# Minibinder mutants against a bacterial cold-shock protein

Target, a bacterial cold-shock protein: MKETGTVKFFNEAKGFGFIKNEQGKDFFVHVSVLKGGTLNEGERVEFETREGKKGMEAFNVKVLG

Starting binder: MVEEVFDKLMDALLKIGMETDEMSEEEKLRSIGKIDGYLAMLEVLVEMEKGRRKKKNRKKYRMLKEFWERMKAVILRHLNQ

The predicted pose of the binder on its target:
């Protein structure tokens, strides 16, 4: 399922951060699921979600510009 | 001192975020306690700061605490199943 949201936090040195969707829900994102580069705090993104034992995760993250 | 506690919190969050499936129930509960402890320390330490540094670190603390509480809730639900 594709959603849109904003990067609320991204620590480049540790390689992870959080994305908040339009409903205010938080999603874990690790640099390994990015197709290239990094994310920046405040960027608008489109992403897919999956639910697992470690919580809600974002993957296939695309910056919307 | 505040920066060091934030760094340890970030390491703990990364570890549990990436390795939850490999952790035993005991390891998950221990990691939860560690993260809760770092957040409790930060709550006190950030309020001792002054000016722009306090404002910046308080915002960072609130973001991480809110995210952690949501992640913790999911982890605990899976432990209770």
């Amino acid at each position: 399922m594709k959603e849109t949201g904003t990067v609320k936090f991204f620590n480049e040195a540790k390689g992870f951060g959080f994305i908040k969707n339009e409903q205010g829900k938080d999603f874990f994102v690790h640099v390994s699921v990015l197709k290239g580069g990094t994310l920046n705090e405040g960027e608008r993104v489109e992403f897919e979600t999956r639910e697992g034992k470690k919580g809600m995760e974002a993957f296939n993250v695309k910056v919307l510009g | 001192m505040v920066e060091e506690v934030f760094d340890k919190l970030m390491d703990a969050l990364l570890k549990i975020g990436m390795e939850t499936d490999e952790m035993s129930e005991e390891e998950k509960l221990r990691s939860i306690g560690k993260i809760d402890g770092y957040l409790a320390m930060l709550e006190v330490l950030v309020e001792m700061e002054k000016g722009r540094r306090k404002k910046k670190n308080r915002k960072k603390y609130r973001m991480l605490k809110e995210f952690w509480e949501r992640m913790k809730a999911v982890i605990l639900r899976h432990l209770n199943q």

Every structure and binding outcome here comes from computation rather than experiment.

## H78D

With H78D introduced, the binder's predicted affinity falls sharply. H78, on helix 3, rests against target K53, whereas the mutant cannot be placed reliably on the target. Aspartate might seem a natural partner for lysine, but its charge may be unwelcome at this spot. The starting design remains the current lead.

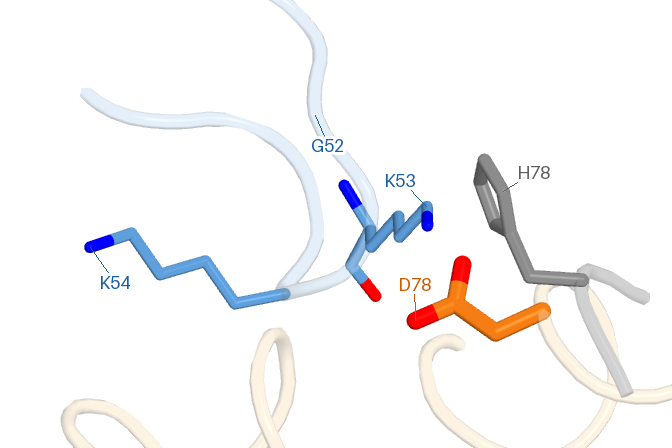
H78D overlaid on the earlier pose near target G52, K53 and K54, with the old side chain gray, the new one orange and target residues blue. These views use one predicted model apiece and draw its polar contacts as dashes; only those that persist from model to model count as bonds in the text.

## K60G

For the binder carrying K60G, modelled association is disfavored relative to the current lead. K60 has no consistent target contact and the mutant has no dependable pose, so contacts do not explain the loss. A flexible glycine may destabilize helix 3.

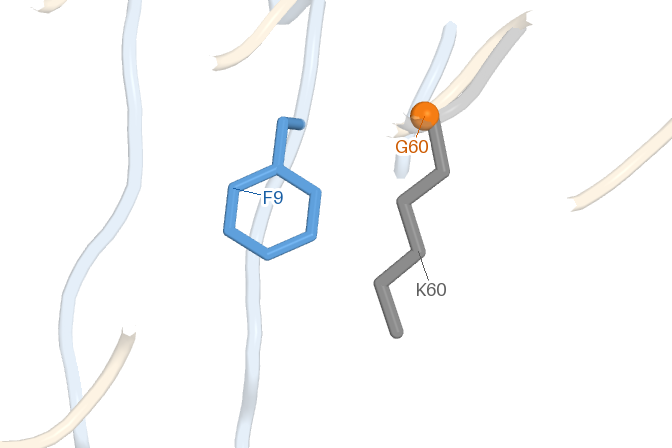
K60G overlaid on the earlier pose, near target F9.

## M71Q

Should the binder carry M71Q, its affinity is expected to rise greatly. On helix 3, M71 only grazes target F28 and K54. Glutamine settles against target G55 and M56 and hydrogen-bonds to the M56 backbone, so its amide probably supplies an anchor that methionine cannot. Elsewhere, binder K28 gains a hydrogen bond to the target K53 backbone, while binder T20 loses touch with K53. This mutant becomes the current lead.

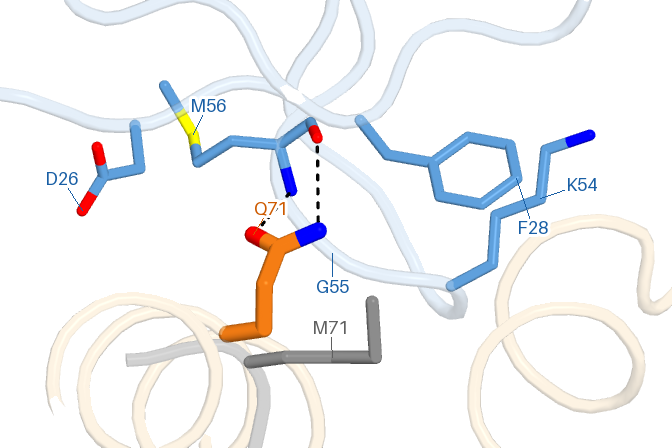
M71Q among target D26, F28, K54, G55 and M56.

## T20G

With T20G, predicted affinity rises. In the current lead, T20 on helix 1 has no stable partner. Glycine only brushes target K54, but neighboring binder D21 now lies against that lysine. Removing the branched side chain may let the target loop sit more comfortably. T20G is carried forward.

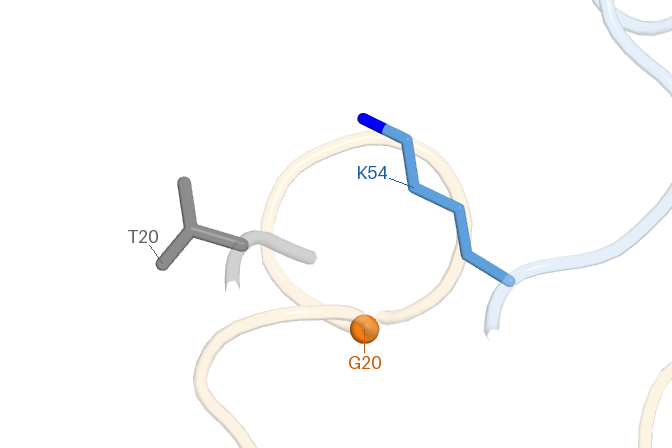
T20G beside target K54, with the earlier binder overlaid on the new pose.

## M63Y

With M63Y introduced, computed affinity falls. M63 on helix 3 fits against target K8, F9 and F18, while tyrosine only skims K8 and F18. A flexible methionine seems to follow this surface better than a rigid ring does, and M63 stays.

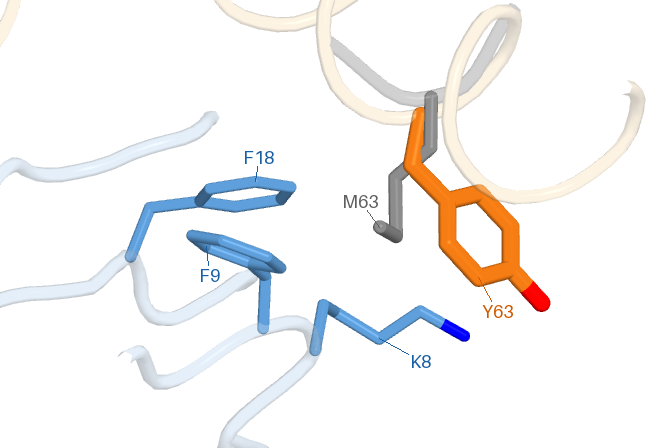
M63Y with target K8, F9 and F18.

## D11Y

For the D11Y mutant, predicted association is strongly disfavored relative to the current lead. The mutation removes a salt bridge between helix 1 and target K14, and no reliable bound arrangement emerges. Without one, it is unclear whether the lost charge matters or tyrosine itself fits poorly in this design. D11 is retained.

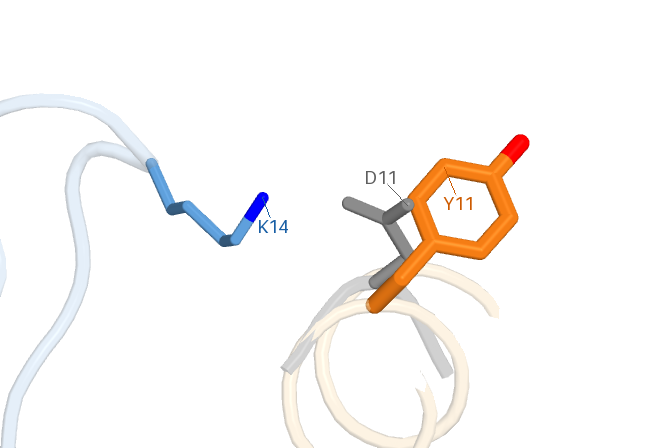
D11Y beside target K14.

## L14I/R70T

Should the binder carry L14I/R70T, its affinity is expected to fall. On helix 1, isoleucine keeps leucine's contact with target F16 and adds target K14 and H30. On helix 3, threonine gives up arginine's salt bridge to target D26 and finds no lasting partner. Leaving D26 may outweigh the added packing, but the two effects cannot be separated. Neither mutation is kept.

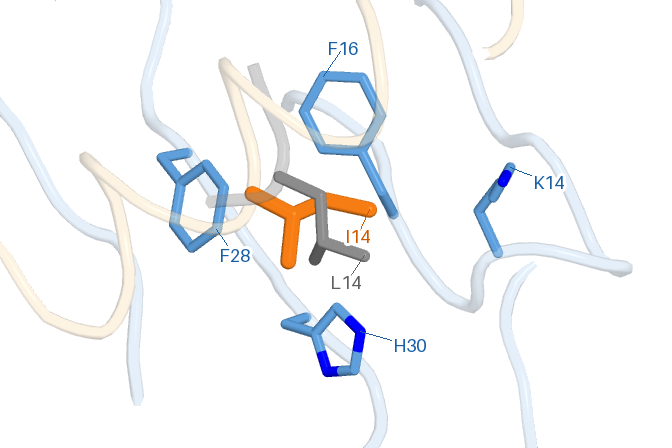
L14I, from L14I/R70T, with target K14, F16, F28 and H30.

## M10Q/R70Q

With M10Q/R70Q, modelled affinity rises. Q10 on helix 1 preserves methionine's contacts with target F9, K14 and F16 and adds a hydrogen bond to target N11. Binder R70 pairs with target D26 but also lies near the positive target K20. Q70 instead hydrogen-bonds to both the side chain and backbone of D26, and binder E66 gains a salt bridge to K20.

Relief of charge repulsion is a plausible contributor, although neither mutation can be credited alone. Both join the current lead.

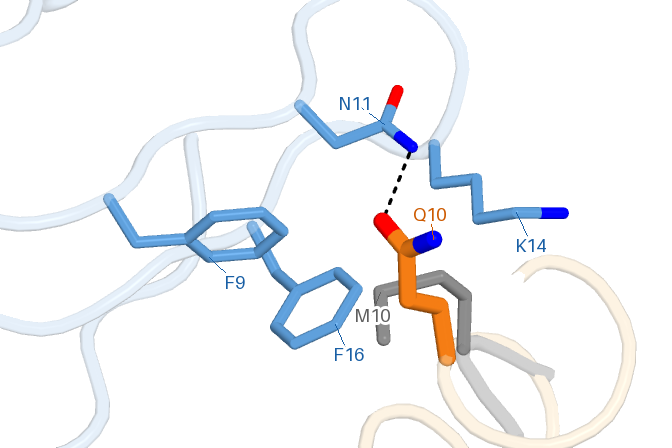
M10Q, from M10Q/R70Q, with target F9, N11, K14 and F16.

## R77M

With R77M introduced, predicted affinity holds about steady. R77 on helix 3 forms a salt bridge with target E51, which methionine hardly reaches. The bridge appears to add little, as is common for charge pairs exposed to water. The current lead keeps R77.

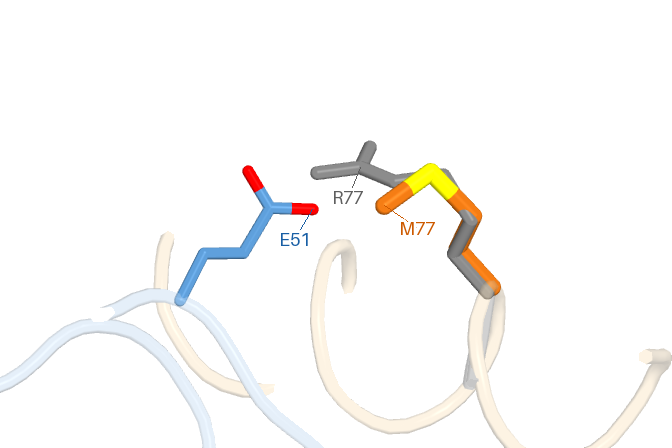
R77M beside target E51.

## G17F

For the binder carrying G17F, computed association is less favorable than for the current lead. G17 on helix 1 makes only glancing contact with target F28 and K54. Phenylalanine leans on target F28 and E57, and its backbone hydrogen-bonds to K54.

Other polar contacts also appear, but binder L13, K28 and M63 lose their contacts with target F16, K53 and F9, respectively. The added bulk may shift the binder out of its previous fit, and the mutation is dropped.

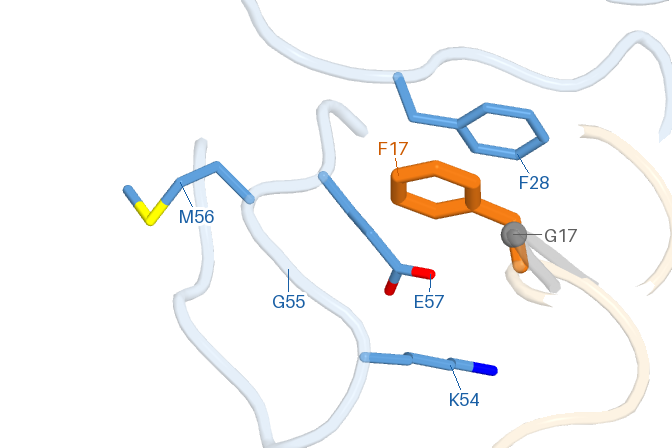
G17F among target F28, K54, G55, M56 and E57.

## D11W

Should the binder carry D11W, its affinity is expected to stay about level. Tryptophan lies against target K14 in place of the salt bridge, and contact between ring and lysine may compensate. Position 11 therefore seems neither to require a negative charge nor to exclude all aromatics. The contacts do not explain the contrast with D11Y, which is modelled on an earlier lead. D11 stays.

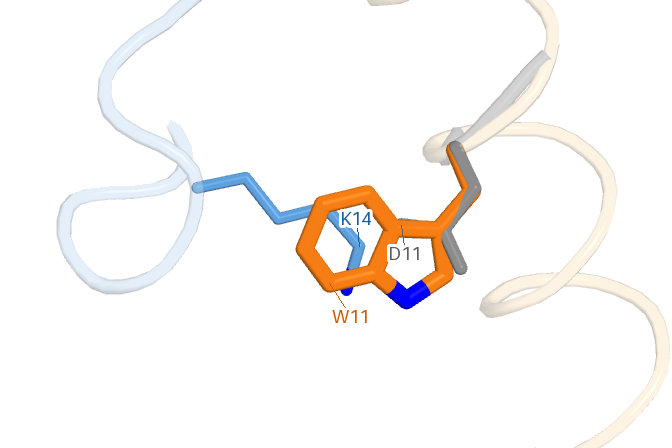
D11W beside target K14.

## Q10R/Q71R

With Q10R/Q71R, predicted affinity falls steeply. The two glutamines hydrogen-bond to target N11 and the target M56 backbone, whereas the double mutant has no trustworthy pose. Long, positive arginines may crowd these sites or be repelled by target K14 and K54. Either mutation could be responsible, and neither is kept.

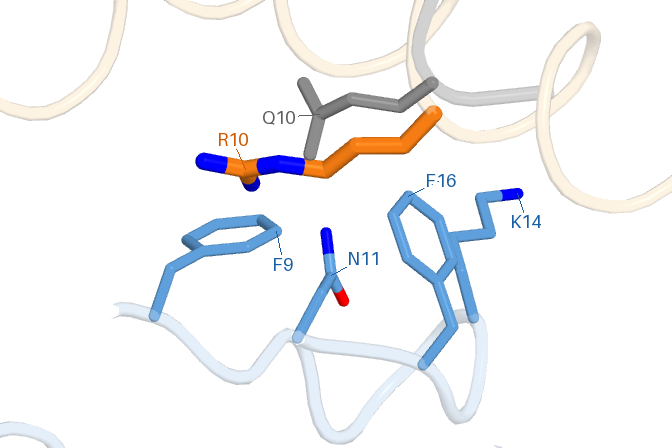
Q10R, from Q10R/Q71R, with target F9, N11, K14 and F16.

## F67W

With F67W introduced, modelled affinity falls. F67 on helix 3 nestles against target F18, D26 and F28. Tryptophan retains these partners and reaches target F16, while the backbone of binder G17 gains a hydrogen bond to target K54. However, the salt bridge from binder E66 to target K20 disappears. The larger ring may disturb the surrounding fit, and F67 stays.

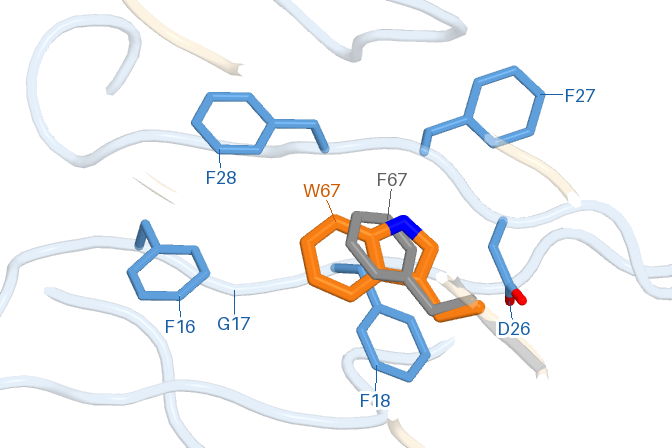
F67W with target F16, F18, D26 and F28.

## Q10L/M18E

For the Q10L/M18E mutant, predicted association is on par with the current lead. Leucine maintains the contacts with target F9, K14 and F16 but cannot hydrogen-bond to target N11. Further along helix 1, M18 touches target F28 and H30; glutamate leaves F28 and adds a hydrogen bond to H30. These exchanges may roughly balance, and the current lead is unchanged.

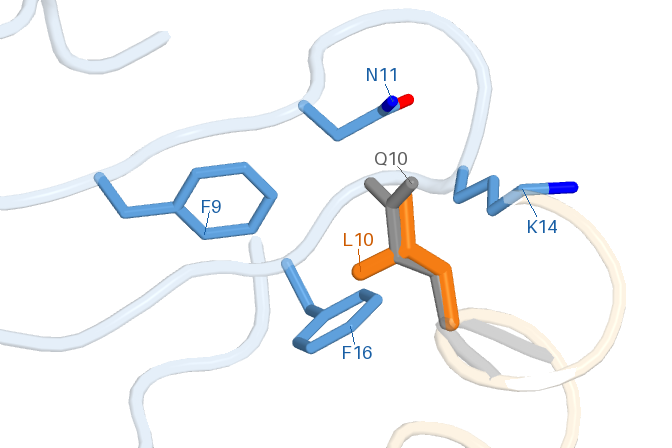
Q10L, from Q10L/M18E, with target F9, N11, K14 and F16.

## Q10L

Should the binder carry Q10L alone, its affinity is expected to hold roughly steady. Leucine again covers target F9, K14 and F16, so the hydrogen bond to target N11 looks dispensable. This suggests that M18E is also close to neutral. It hints, without proof, that R70Q matters more in the M10Q/R70Q gain. Q10 is retained.

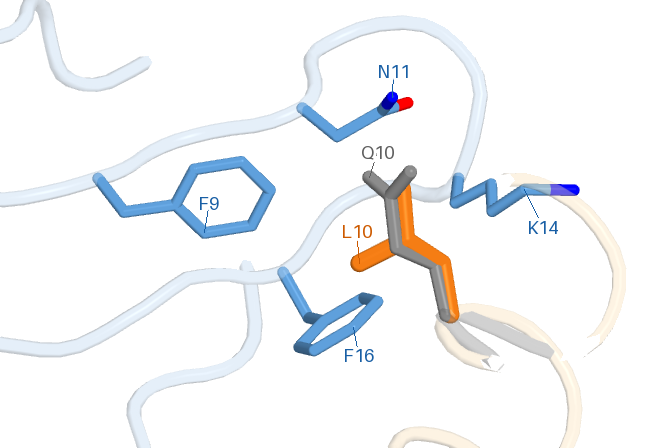
Q10L alone, with target F9, N11, K14 and F16.

## F67K

With F67K, computed affinity falls sharply. Lysine forms a salt bridge with target D26 and still meets target F18, but it loses target F28 and brings a positive charge close to target K20. Binder M63 and Q71 also lose some packing. The new charge pair probably cannot repay the loss of a ring on this aromatic patch, and the mutation is dropped.

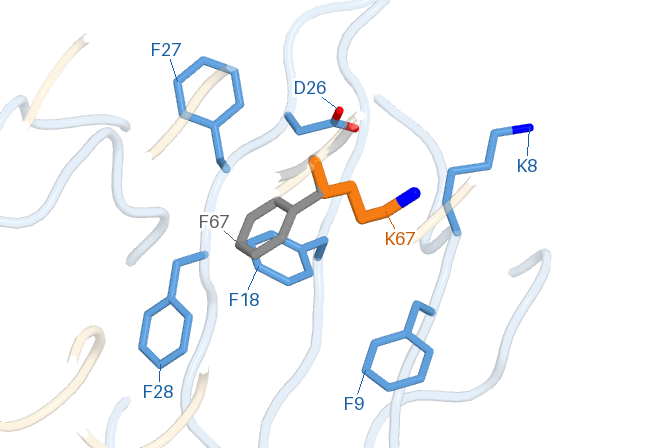
F67K with target K8, F9, F18, D26 and F28.

## H78N

With H78N introduced, predicted affinity is about unchanged. In the current lead, H78 hydrogen-bonds to target E51 and lies along target E51, G52 and K53. Asparagine keeps that bond and the G52 and K53 contacts, and adds a hydrogen bond to the G52 backbone.

Asparagine and aspartate are similar in size, so the H78D loss may reflect a negative charge near E51, although that mutant is built on the starting design. H78 stays.

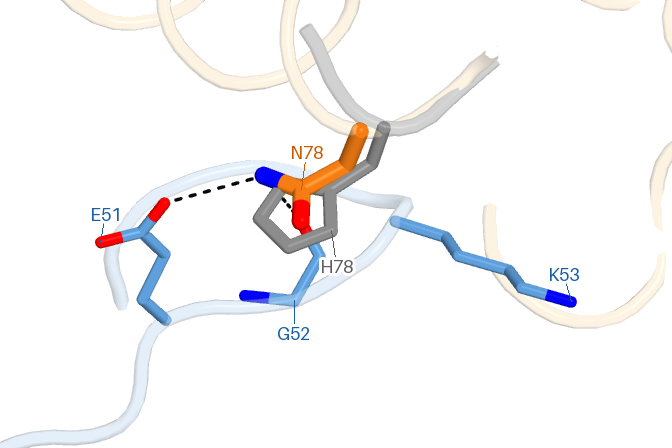
H78N with target E51, G52 and K53.

## Final lead: M10Q/T20G/R70Q/M71Q

The best design in the series carries M10Q/T20G/R70Q/M71Q. It is predicted to bind far better than the starting design, and its interface is modelled with confidence.

Final binder: MVEEVFDKLQDALLKIGMEGDEMSEEEKLRSIGKIDGYLAMLEVLVEMEKGRRKKKNRKKYRMLKEFWEQQKAVILRHLNQ

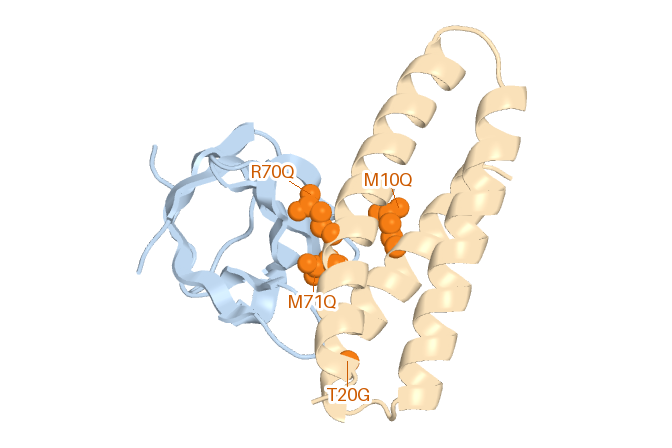
The whole final complex, with the target pale blue, the binder pale orange and side chains that differ from the start as orange spheres.

## What the predictions favor

The predictions favor a binder that covers the target's aromatic patch of F9, F16, F18 and F28 with moderately sized, mostly hydrophobic side chains. Binder L13, L14 and M18 on helix 1 and M63, L64 and F67 on helix 3 fill this role. Phenylalanine is preferred at 67 and methionine at 63, while position 10 accepts glutamine or leucine and position 18 appears to tolerate glutamate.

Around that patch, the models favor neutral hydrogen-bonding residues: glutamine at 71 for the target M56 backbone, probably glutamine at 70 for target D26, and histidine or asparagine at 78 for target E51. Glycine is preferred at binder positions 17 and 20, next to target K54. The salt bridges from binder D11 and R77 can give way to tryptophan and methionine, respectively, at little predicted cost.

The predictions argue against larger rings at binder positions 63 and 67, phenylalanine at 17, tyrosine at 11 and glycine at 60. They also disfavor lysine at 67, aspartate at 78 and paired arginines at 10 and 71, all of which may bring like charges together across the interface.